# A helical minibinder at the aromatic loop of Blc

A phenylalanine projects from a loop of the outer membrane lipoprotein Blc of Vibrio cholerae serotype O1, offering a broad nonpolar ring to a partner. Blc is the target here, and the partner is a helical minibinder of 70 residues. All structures and binding effects described below are predicted by computation, and none has been measured.

Target sequence: CLGMPESVKPVSDFELNNYLGKWYEVARLDHSFERGLSQVTAEYRVRNDGGISVLNRGYSEEKGEWKEAEGKAYFVNGSTDGYLKVSFFGPFYGSYVVFELDRENYSYAFVSGPNTEYLWLLSRTPTVERGILDKFIEMSKERGFDTNRLIYVQQQ

Starting binder: SLAREAFYRTARLMMEILKELGLDDEAEELREEAESVMEEYPGDDEDGYESKLELMVEMFGIFMEEYLSQ

In silico complex, binder last:
Amino acid sequence: CLGMPESVKPVSDFELNNYLGKWYEVARLDHSFERGLSQVTAEYRVRNDGGISVLNRGYSEEKGEWKEAEGKAYFVNGSTDGYLKVSFFGPFYGSYVVFELDRENYSYAFVSGPNTEYLWLLSRTPTVERGILDKFIEMSKERGFDTNRLIYVQQQ
Amino acid sequence: SLAREAFYRTARLMMEILKELGLDDEAEELREEAESVMEEYPGDDEDGYESKLELMVEMFGIFMEEYLSQ
């Protein structure tokens, strides 16, 4: 079964239609599949099977080229709970938990993976106001994430 | 290419692990996904296969950690 950090709770009243489209990755805890990437974005669209298509793009500074990863996502507990599962390869899914969200405009989202090694700050814009960044760091620390390891993504 | 061969061998190993665990549907889905990758990417696309291998390994690791923690 898919998990999440103990103190992470999915947002309620999630509206998928407001979440679709392009998101900039403003900050992350690093993993091999994103290591060295800048200008990272995720784009979400509805699939014909009722799930969500995921297109992640990032620029590899080392190789001088763009990288893409296509995935699929589905709600775990129904479409109004910000708790999804995502796979970028075959049958292997991991948690995608929205634990904080701009309810009014869907302009930023704080996302957790299955454990405290997976954390993202997403925004409709390449940068966020300092207040949003401070909130992200504070809320993530409270939930057990090691925010000293955050990478702040270059989004030119 | 070396990256294509590494990708294929790793996928086959994962399929065997899944079958040993009784996860035959997952093993079949993995086989289909791996074949699709090898049909889509040229055999000399080292960076493409390296990227796919990295994704496959990361996602498998997440899956196995969850499975073994039950």

That phenylalanine is the target's F89, and in the starting model it meets binder residues F7, L30, E33, V37 and M56. Further along the loop, target F92 lies against binder L18, L30, M59, F60 and F63. The binder's third helix also runs from the target's K63, past its F33 and Y118, to its N-terminus. Each step makes one or more changes to the running best, which at first is the starting binder.

## The F89 loop and the target's N-terminus

Step 1 changes E to L at position 33 and S to Q at position 51. The glutamate, in helix 2, lies against target F89 and G90, while the serine, in helix 3, only grazes target K67. Computed binding stays about level, and neither change is kept. Leucine meets the same loop residues, and glutamine forms a hydrogen bond with the backbone of target E68, while binder E29 loses its salt bridge to target K72. The loop may need only the carbon portion of the glutamate, which leucine can imitate.

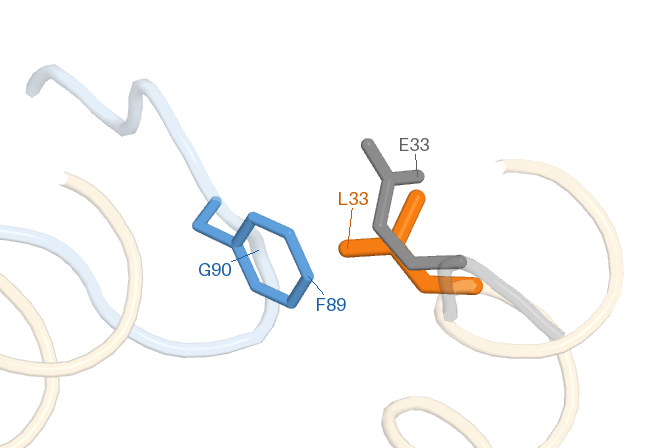
The change from E to L at position 33 beside target F89 and G90, with the old side chain gray, the new one orange and the target's residues blue. Here and below, any dashes link polar atoms that lie close in one sampled model; only those that persist from model to model count as bonds in the text.

Step 2 changes E to S at position 33 alone, replacing the same neighbor of target F89 and G90. The design is predicted to bind worse and is set aside. Serine still reaches F89 but loses G90, and binder L30 loses contact with target P91. A small polar side chain probably leaves this part of the loop less well covered.

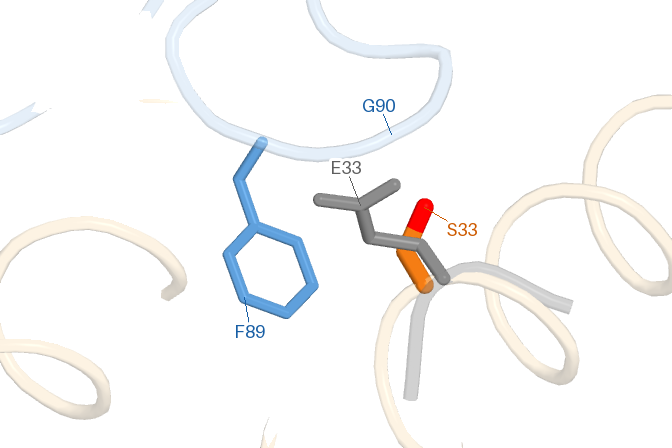
The change from E to S at position 33, with target F89 and G90.

Step 3 pairs E to S at position 33 with E to D at position 66. Binder E33 rests on the loop as before, and E66, late in helix 3, touches target L2 and hydrogen-bonds to the backbone of G3. The pair is predicted to be harmless, but it is not adopted. Aspartate keeps only the L2 contact, and the serine now bonds to the backbone of target G90. Comparison with step 2 suggests that the aspartate offsets the cost of the serine, though its own contacts do not show how.

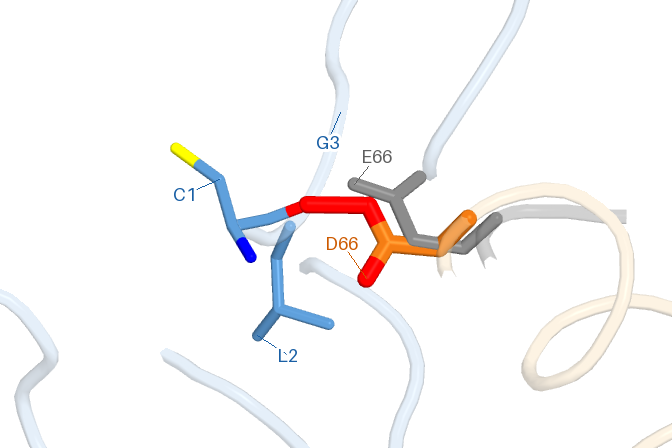
The change from E to D at position 66, with target C1, L2 and G3.

Step 4 changes E to L at position 29, F to I at position 63 and E to F at position 66. Binder E29, in helix 2, forms a salt bridge with target K72 and lies along G90 and P91. In helix 3, F63 meets target F92, and E66 meets target L2 and G3. Computed binding goes down sharply, and the starting binder stays. Leucine retains only P91, isoleucine touches target C1 and F92, and the new phenylalanine touches only C1. Losing polar anchors at separate edges of the site may be the cause, but no single change can be blamed.

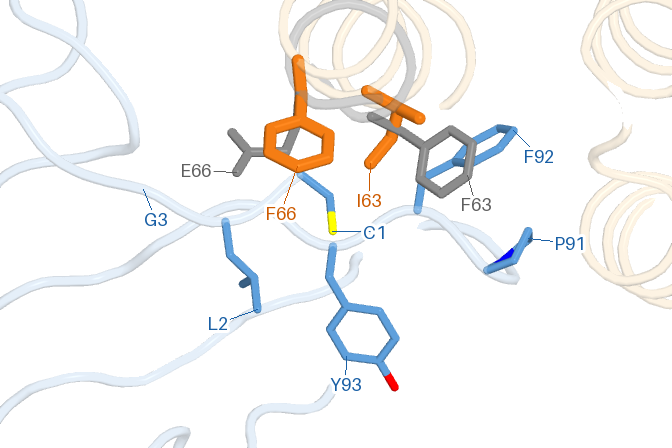
The changes from E to F at position 66 and F to I at position 63, with target C1, L2, G3, P91, F92 and Y93.

Step 5 combines E to S at position 33 with A to V at position 34. The glutamate covers target F89 and G90, whereas the alanine next to it has no lasting contact with the target. This design is expected to be a stronger binder and becomes the running best. Both new side chains touch F89. Since the serine alone is predicted to be harmful, the credit appears to belong to valine, whose branched nonpolar side chain reaches a ring that alanine falls short of.

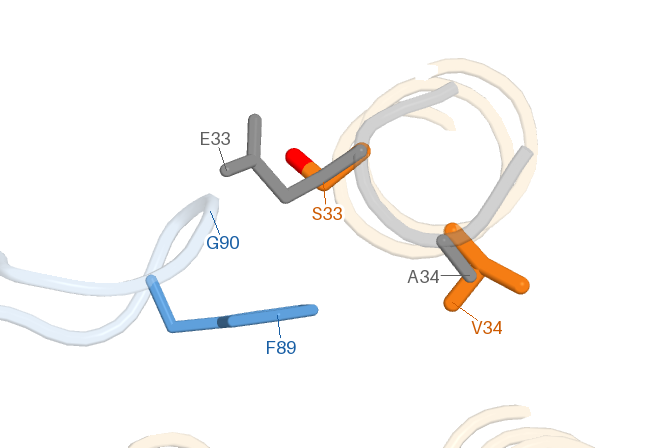
The changes from E to S at position 33 and A to V at position 34, with target F89 and G90.

## Helix 3 and the target's lysines

Step 6 changes S to D at position 51, where the serine makes only glancing contact with target K67. Computed binding goes up slightly, and the change is carried forward. Aspartate lies against K67 and forms a salt bridge with it. Charge pairing is the likely benefit, since neither serine nor the glutamine of step 1 can supply it.

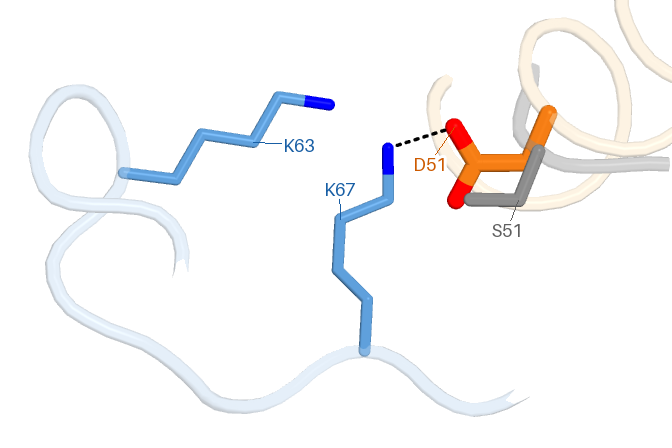
The change from S to D at position 51, with target K63 and K67.

Step 7 changes E to K at position 40, L to I at position 55 and E to D at position 66. In the running best, E40 in helix 2 has no steady partner on the target, L55 touches target F33, and E66 touches target L2. The set is predicted to boost binding slightly, and all three changes are kept. The lysine also lacks a partner, isoleucine meets both F33 and F88 of the target, and aspartate holds L2 while bonding to the backbone of G3. A closer fit against the aromatic rings or the hydrogen bond could explain the gain, but the step does not separate them.

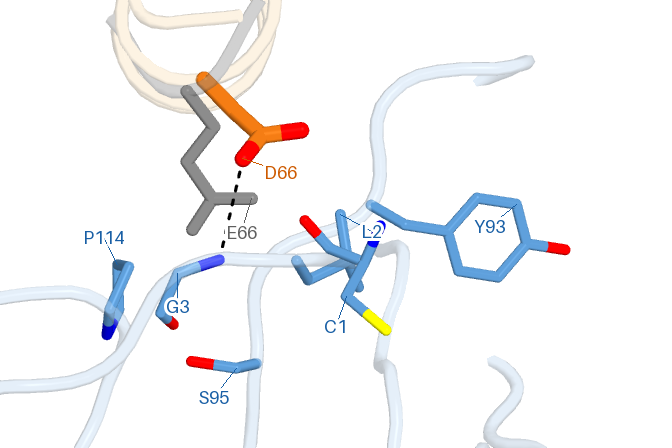
The change from E to D at position 66, with target C1, L2, G3, Y93, S95 and P114.

Step 8 changes D to S at position 47 and E to D at position 65. Binder D47 forms a salt bridge with target K63 but also sits near the like charge of target E65. The binder's own E65 just brushes target N115. Predicted binding hardly moves, so the running best stands. Serine hydrogen-bonds to K63, and the new aspartate has no stable contact. Giving up an attraction and a repulsion together may be an even trade.

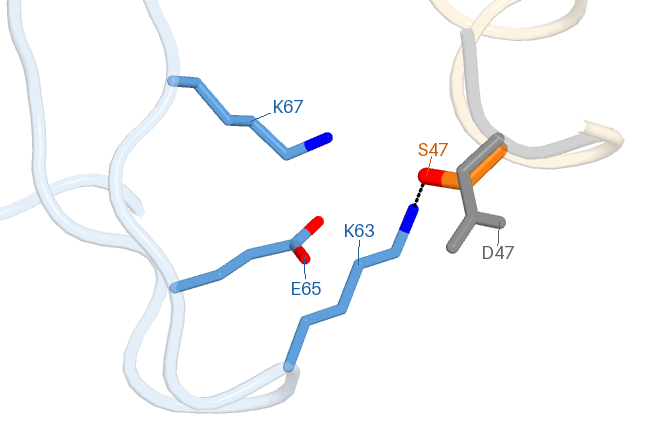
The change from D to S at position 47, with target K63, E65 and K67.

Step 9 changes E to R at position 50 and K to Q at position 52, helix 3 residues that only skim target K63 and F89, respectively. The design is predicted to bind about as well and is not kept. Arginine brings a positive charge near target K63 and K67, while glutamine settles against F89 and binder V34 loses that ring. New packing may balance the repulsion and the lost contact.

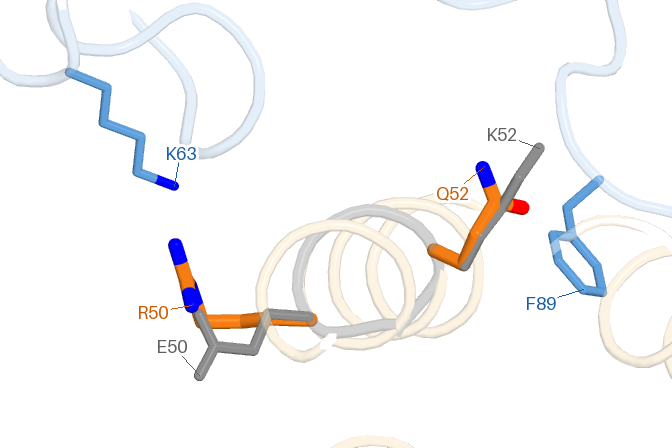
The changes from E to R at position 50 and K to Q at position 52, with target K63 and F89.

## The patch at target F33 and the ends of helix 3

Step 10 changes E to Y at position 26 and E to Y at position 58. Binder E26, in helix 2, touches target P91. Binder E58, in helix 3, hydrogen-bonds to target S32 and Y118 and lies against F33 and Y118. Computed binding is essentially unchanged, and the glutamates stay. Y26 keeps the proline contact, and Y58 meets target H31, F33 and Y118 without the hydrogen bonds. The salt bridge from binder E29 is also lost. Contact between rings plausibly makes up for the missing polar interactions.

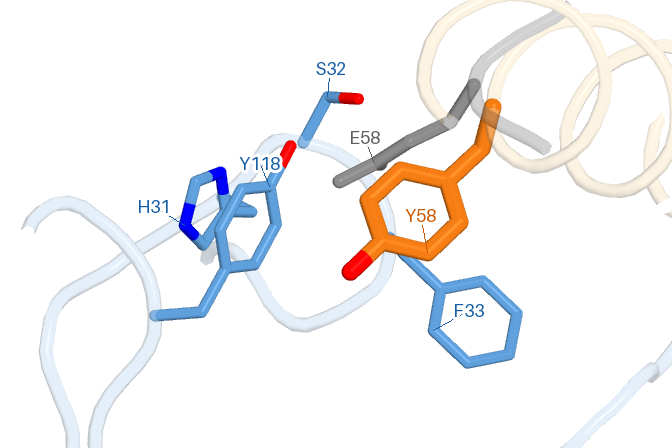
The change from E to Y at position 58, with target H31, S32, F33 and Y118.

Step 11 changes S to K at position 69, at the end of helix 3, where serine has no consistent contact with the target. The change is predicted to be harmless but is not carried forward. Lysine finds no steady partner either, which probably explains the lack of effect.

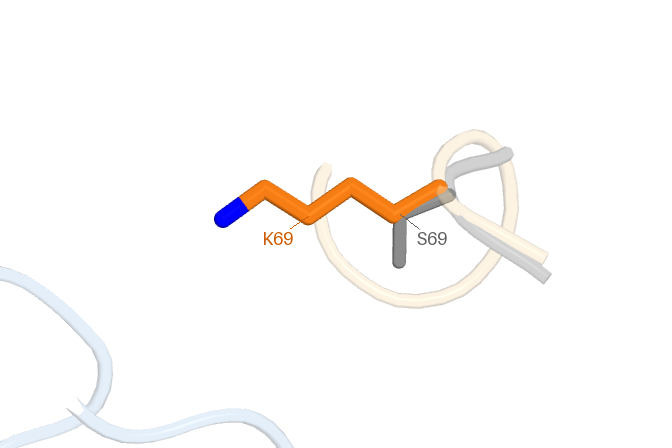
The change from S to K at position 69, with no target residue near enough to be drawn.

Step 12 changes D to S at position 47 and E to T at position 54. The aspartate pairs with target K63 near target E65, and the glutamate rests against target S32. The design is expected to be neither a stronger nor a weaker binder, and the running best remains. Serine hydrogen-bonds to target K63 and K67, while threonine touches target S32 and F33. As in step 8, a neutral hydroxyl seems an adequate substitute for the charge at position 47.

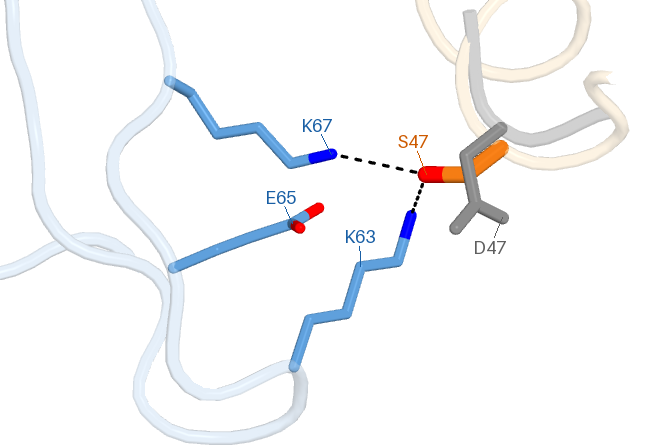
The change from D to S at position 47, shown with target K63, E65 and K67.

## Around the target's aromatic rings

Step 13 changes M to F at position 14 and S to R at position 33. The methionine, in helix 1, has marginal contact with target F92, and the serine touches target F89. Together the changes are predicted to diminish binding, and they are dropped. Phenylalanine makes no steady contact. Arginine reaches F89, but binder V34 loses that ring, and binder E29 loses target K72 and G90. A long cationic side chain may disturb its neighbors on helix 2, although the change in helix 1 could also contribute.

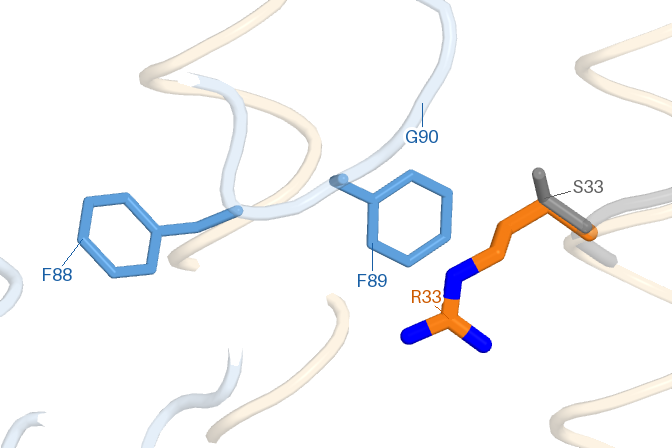
The change from S to R at position 33, with target F88, F89 and G90.

Step 14 changes E to F at position 29 and D to V at position 66. The glutamate pairs with target K72 and lines G90 and P91, while the aspartate holds target L2 and the backbone of G3. The design is predicted to bind far worse and is discarded. The modelled complex is too uncertain for new contacts to be described. Like step 4, this step replaces both acids with nonpolar residues, which suggests that at least one of these positions needs a polar or charged group.

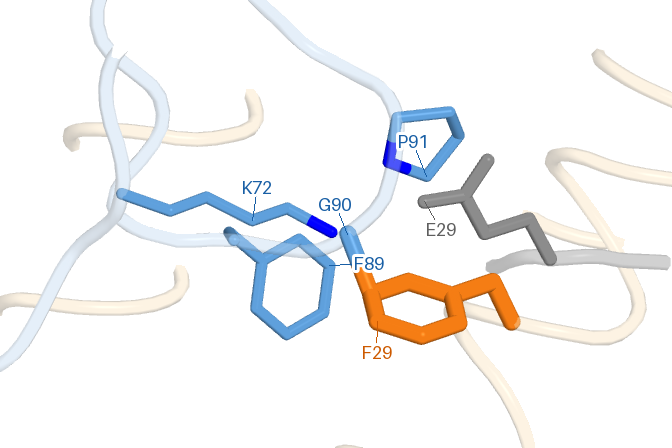
The change from E to F at position 29, with target K72, F89, G90 and P91.

Step 15 changes E to F at position 54 and F to M at position 60, helix 3 residues that lie against target S32 and F92, respectively. Computed binding goes down, and neither change is retained. The new phenylalanine meets target F33 instead of S32, and methionine still touches F92. Elsewhere, the salt bridges to target K63 and K72 disappear, as does the contact of binder V34 with F89. Added bulk at 54 may shift the binder, or flexible methionine may support F92 less well than a ring does.

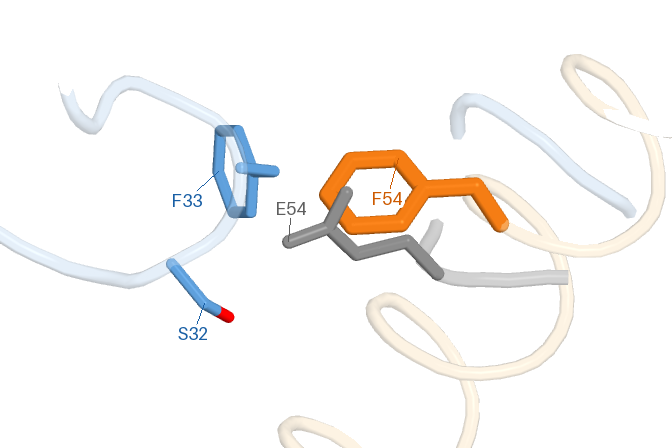
The change from E to F at position 54, with target S32 and F33.

Step 16 changes V to M at position 34 and E to L at position 58. The valine sits against target F89, and the glutamate bonds to target S32 and Y118 while touching F33. The pair is predicted to be harmful and is not adopted. Methionine scarcely reaches F89, leucine keeps only F33, and binder I55 and M59 both lose target F88. Methionine may fit less neatly than compact valine, and leucine gives up hydrogen bonds without the wider ring contacts of tyrosine. Either could account for the decline.

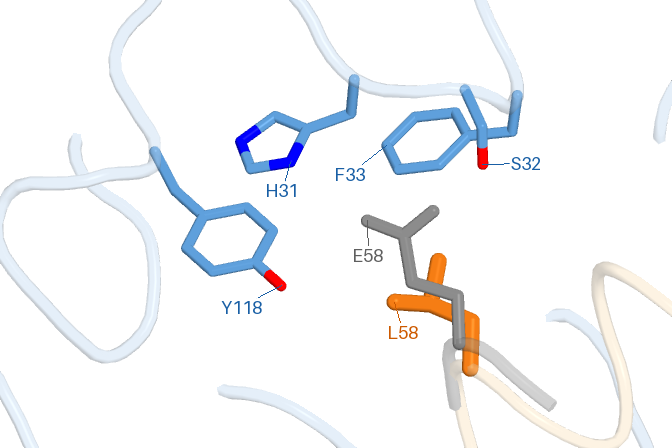
The change from E to L at position 58, with target H31, S32, F33 and Y118.

## The whole interface

The best design overall is the one formed in step 7: SLAREAFYRTARLMMEILKELGLDDEAEELRESVESVMEKYPGDDEDGYEDKLEIMVEMFGIFMEDYLSQ

It differs from the start by S33, V34, K40, D51, I55 and D66. It is predicted to bind far better than the starting binder, and its interface is modelled with confidence.

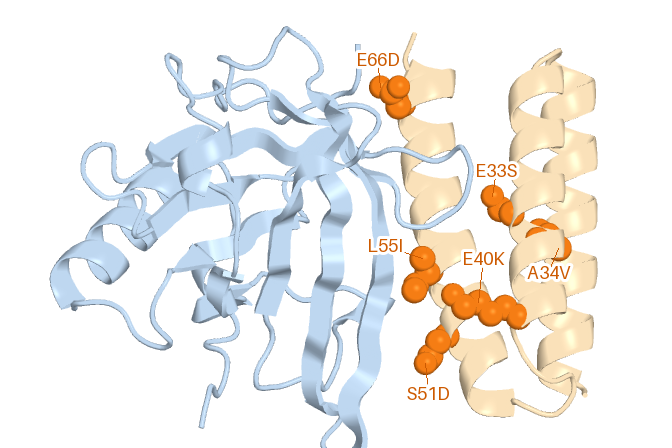
The whole final complex, with the target pale blue, the binder pale orange and the side chains that differ from the start as orange spheres.

The predictions favor a largely nonpolar cradle for the target's aromatic loop. Binder F7, L30, V34, V37 and M56 surround target F89, with compact, branched valine at 34 giving the clearest gain. Binder L18, L30, M59, F60 and F63 cover target F92, and I55 and M59 meet target F88. Serine at binder position 33 is accommodated beside the valine but is unfavorable alone.

Around this core, the predictions favor polar side chains matched to the target: E29 by target K72, D51 by K67, E58 by S32 and Y118, and an acid at 66 by the N-terminus. Serine at 47 and tyrosine at 58 appear tolerated, as does lysine at 69. The salt bridge to K72 is not decisive by itself, since it vanishes in steps 1 and 10 with little predicted effect.

Above all, the predictions argue against making binder positions 29 and 66 nonpolar together. They also disfavor the binder pairs F14 with R33, F54 with M60, and M34 with L58, each of which loosens the contact between position 34 and target F89 in the models.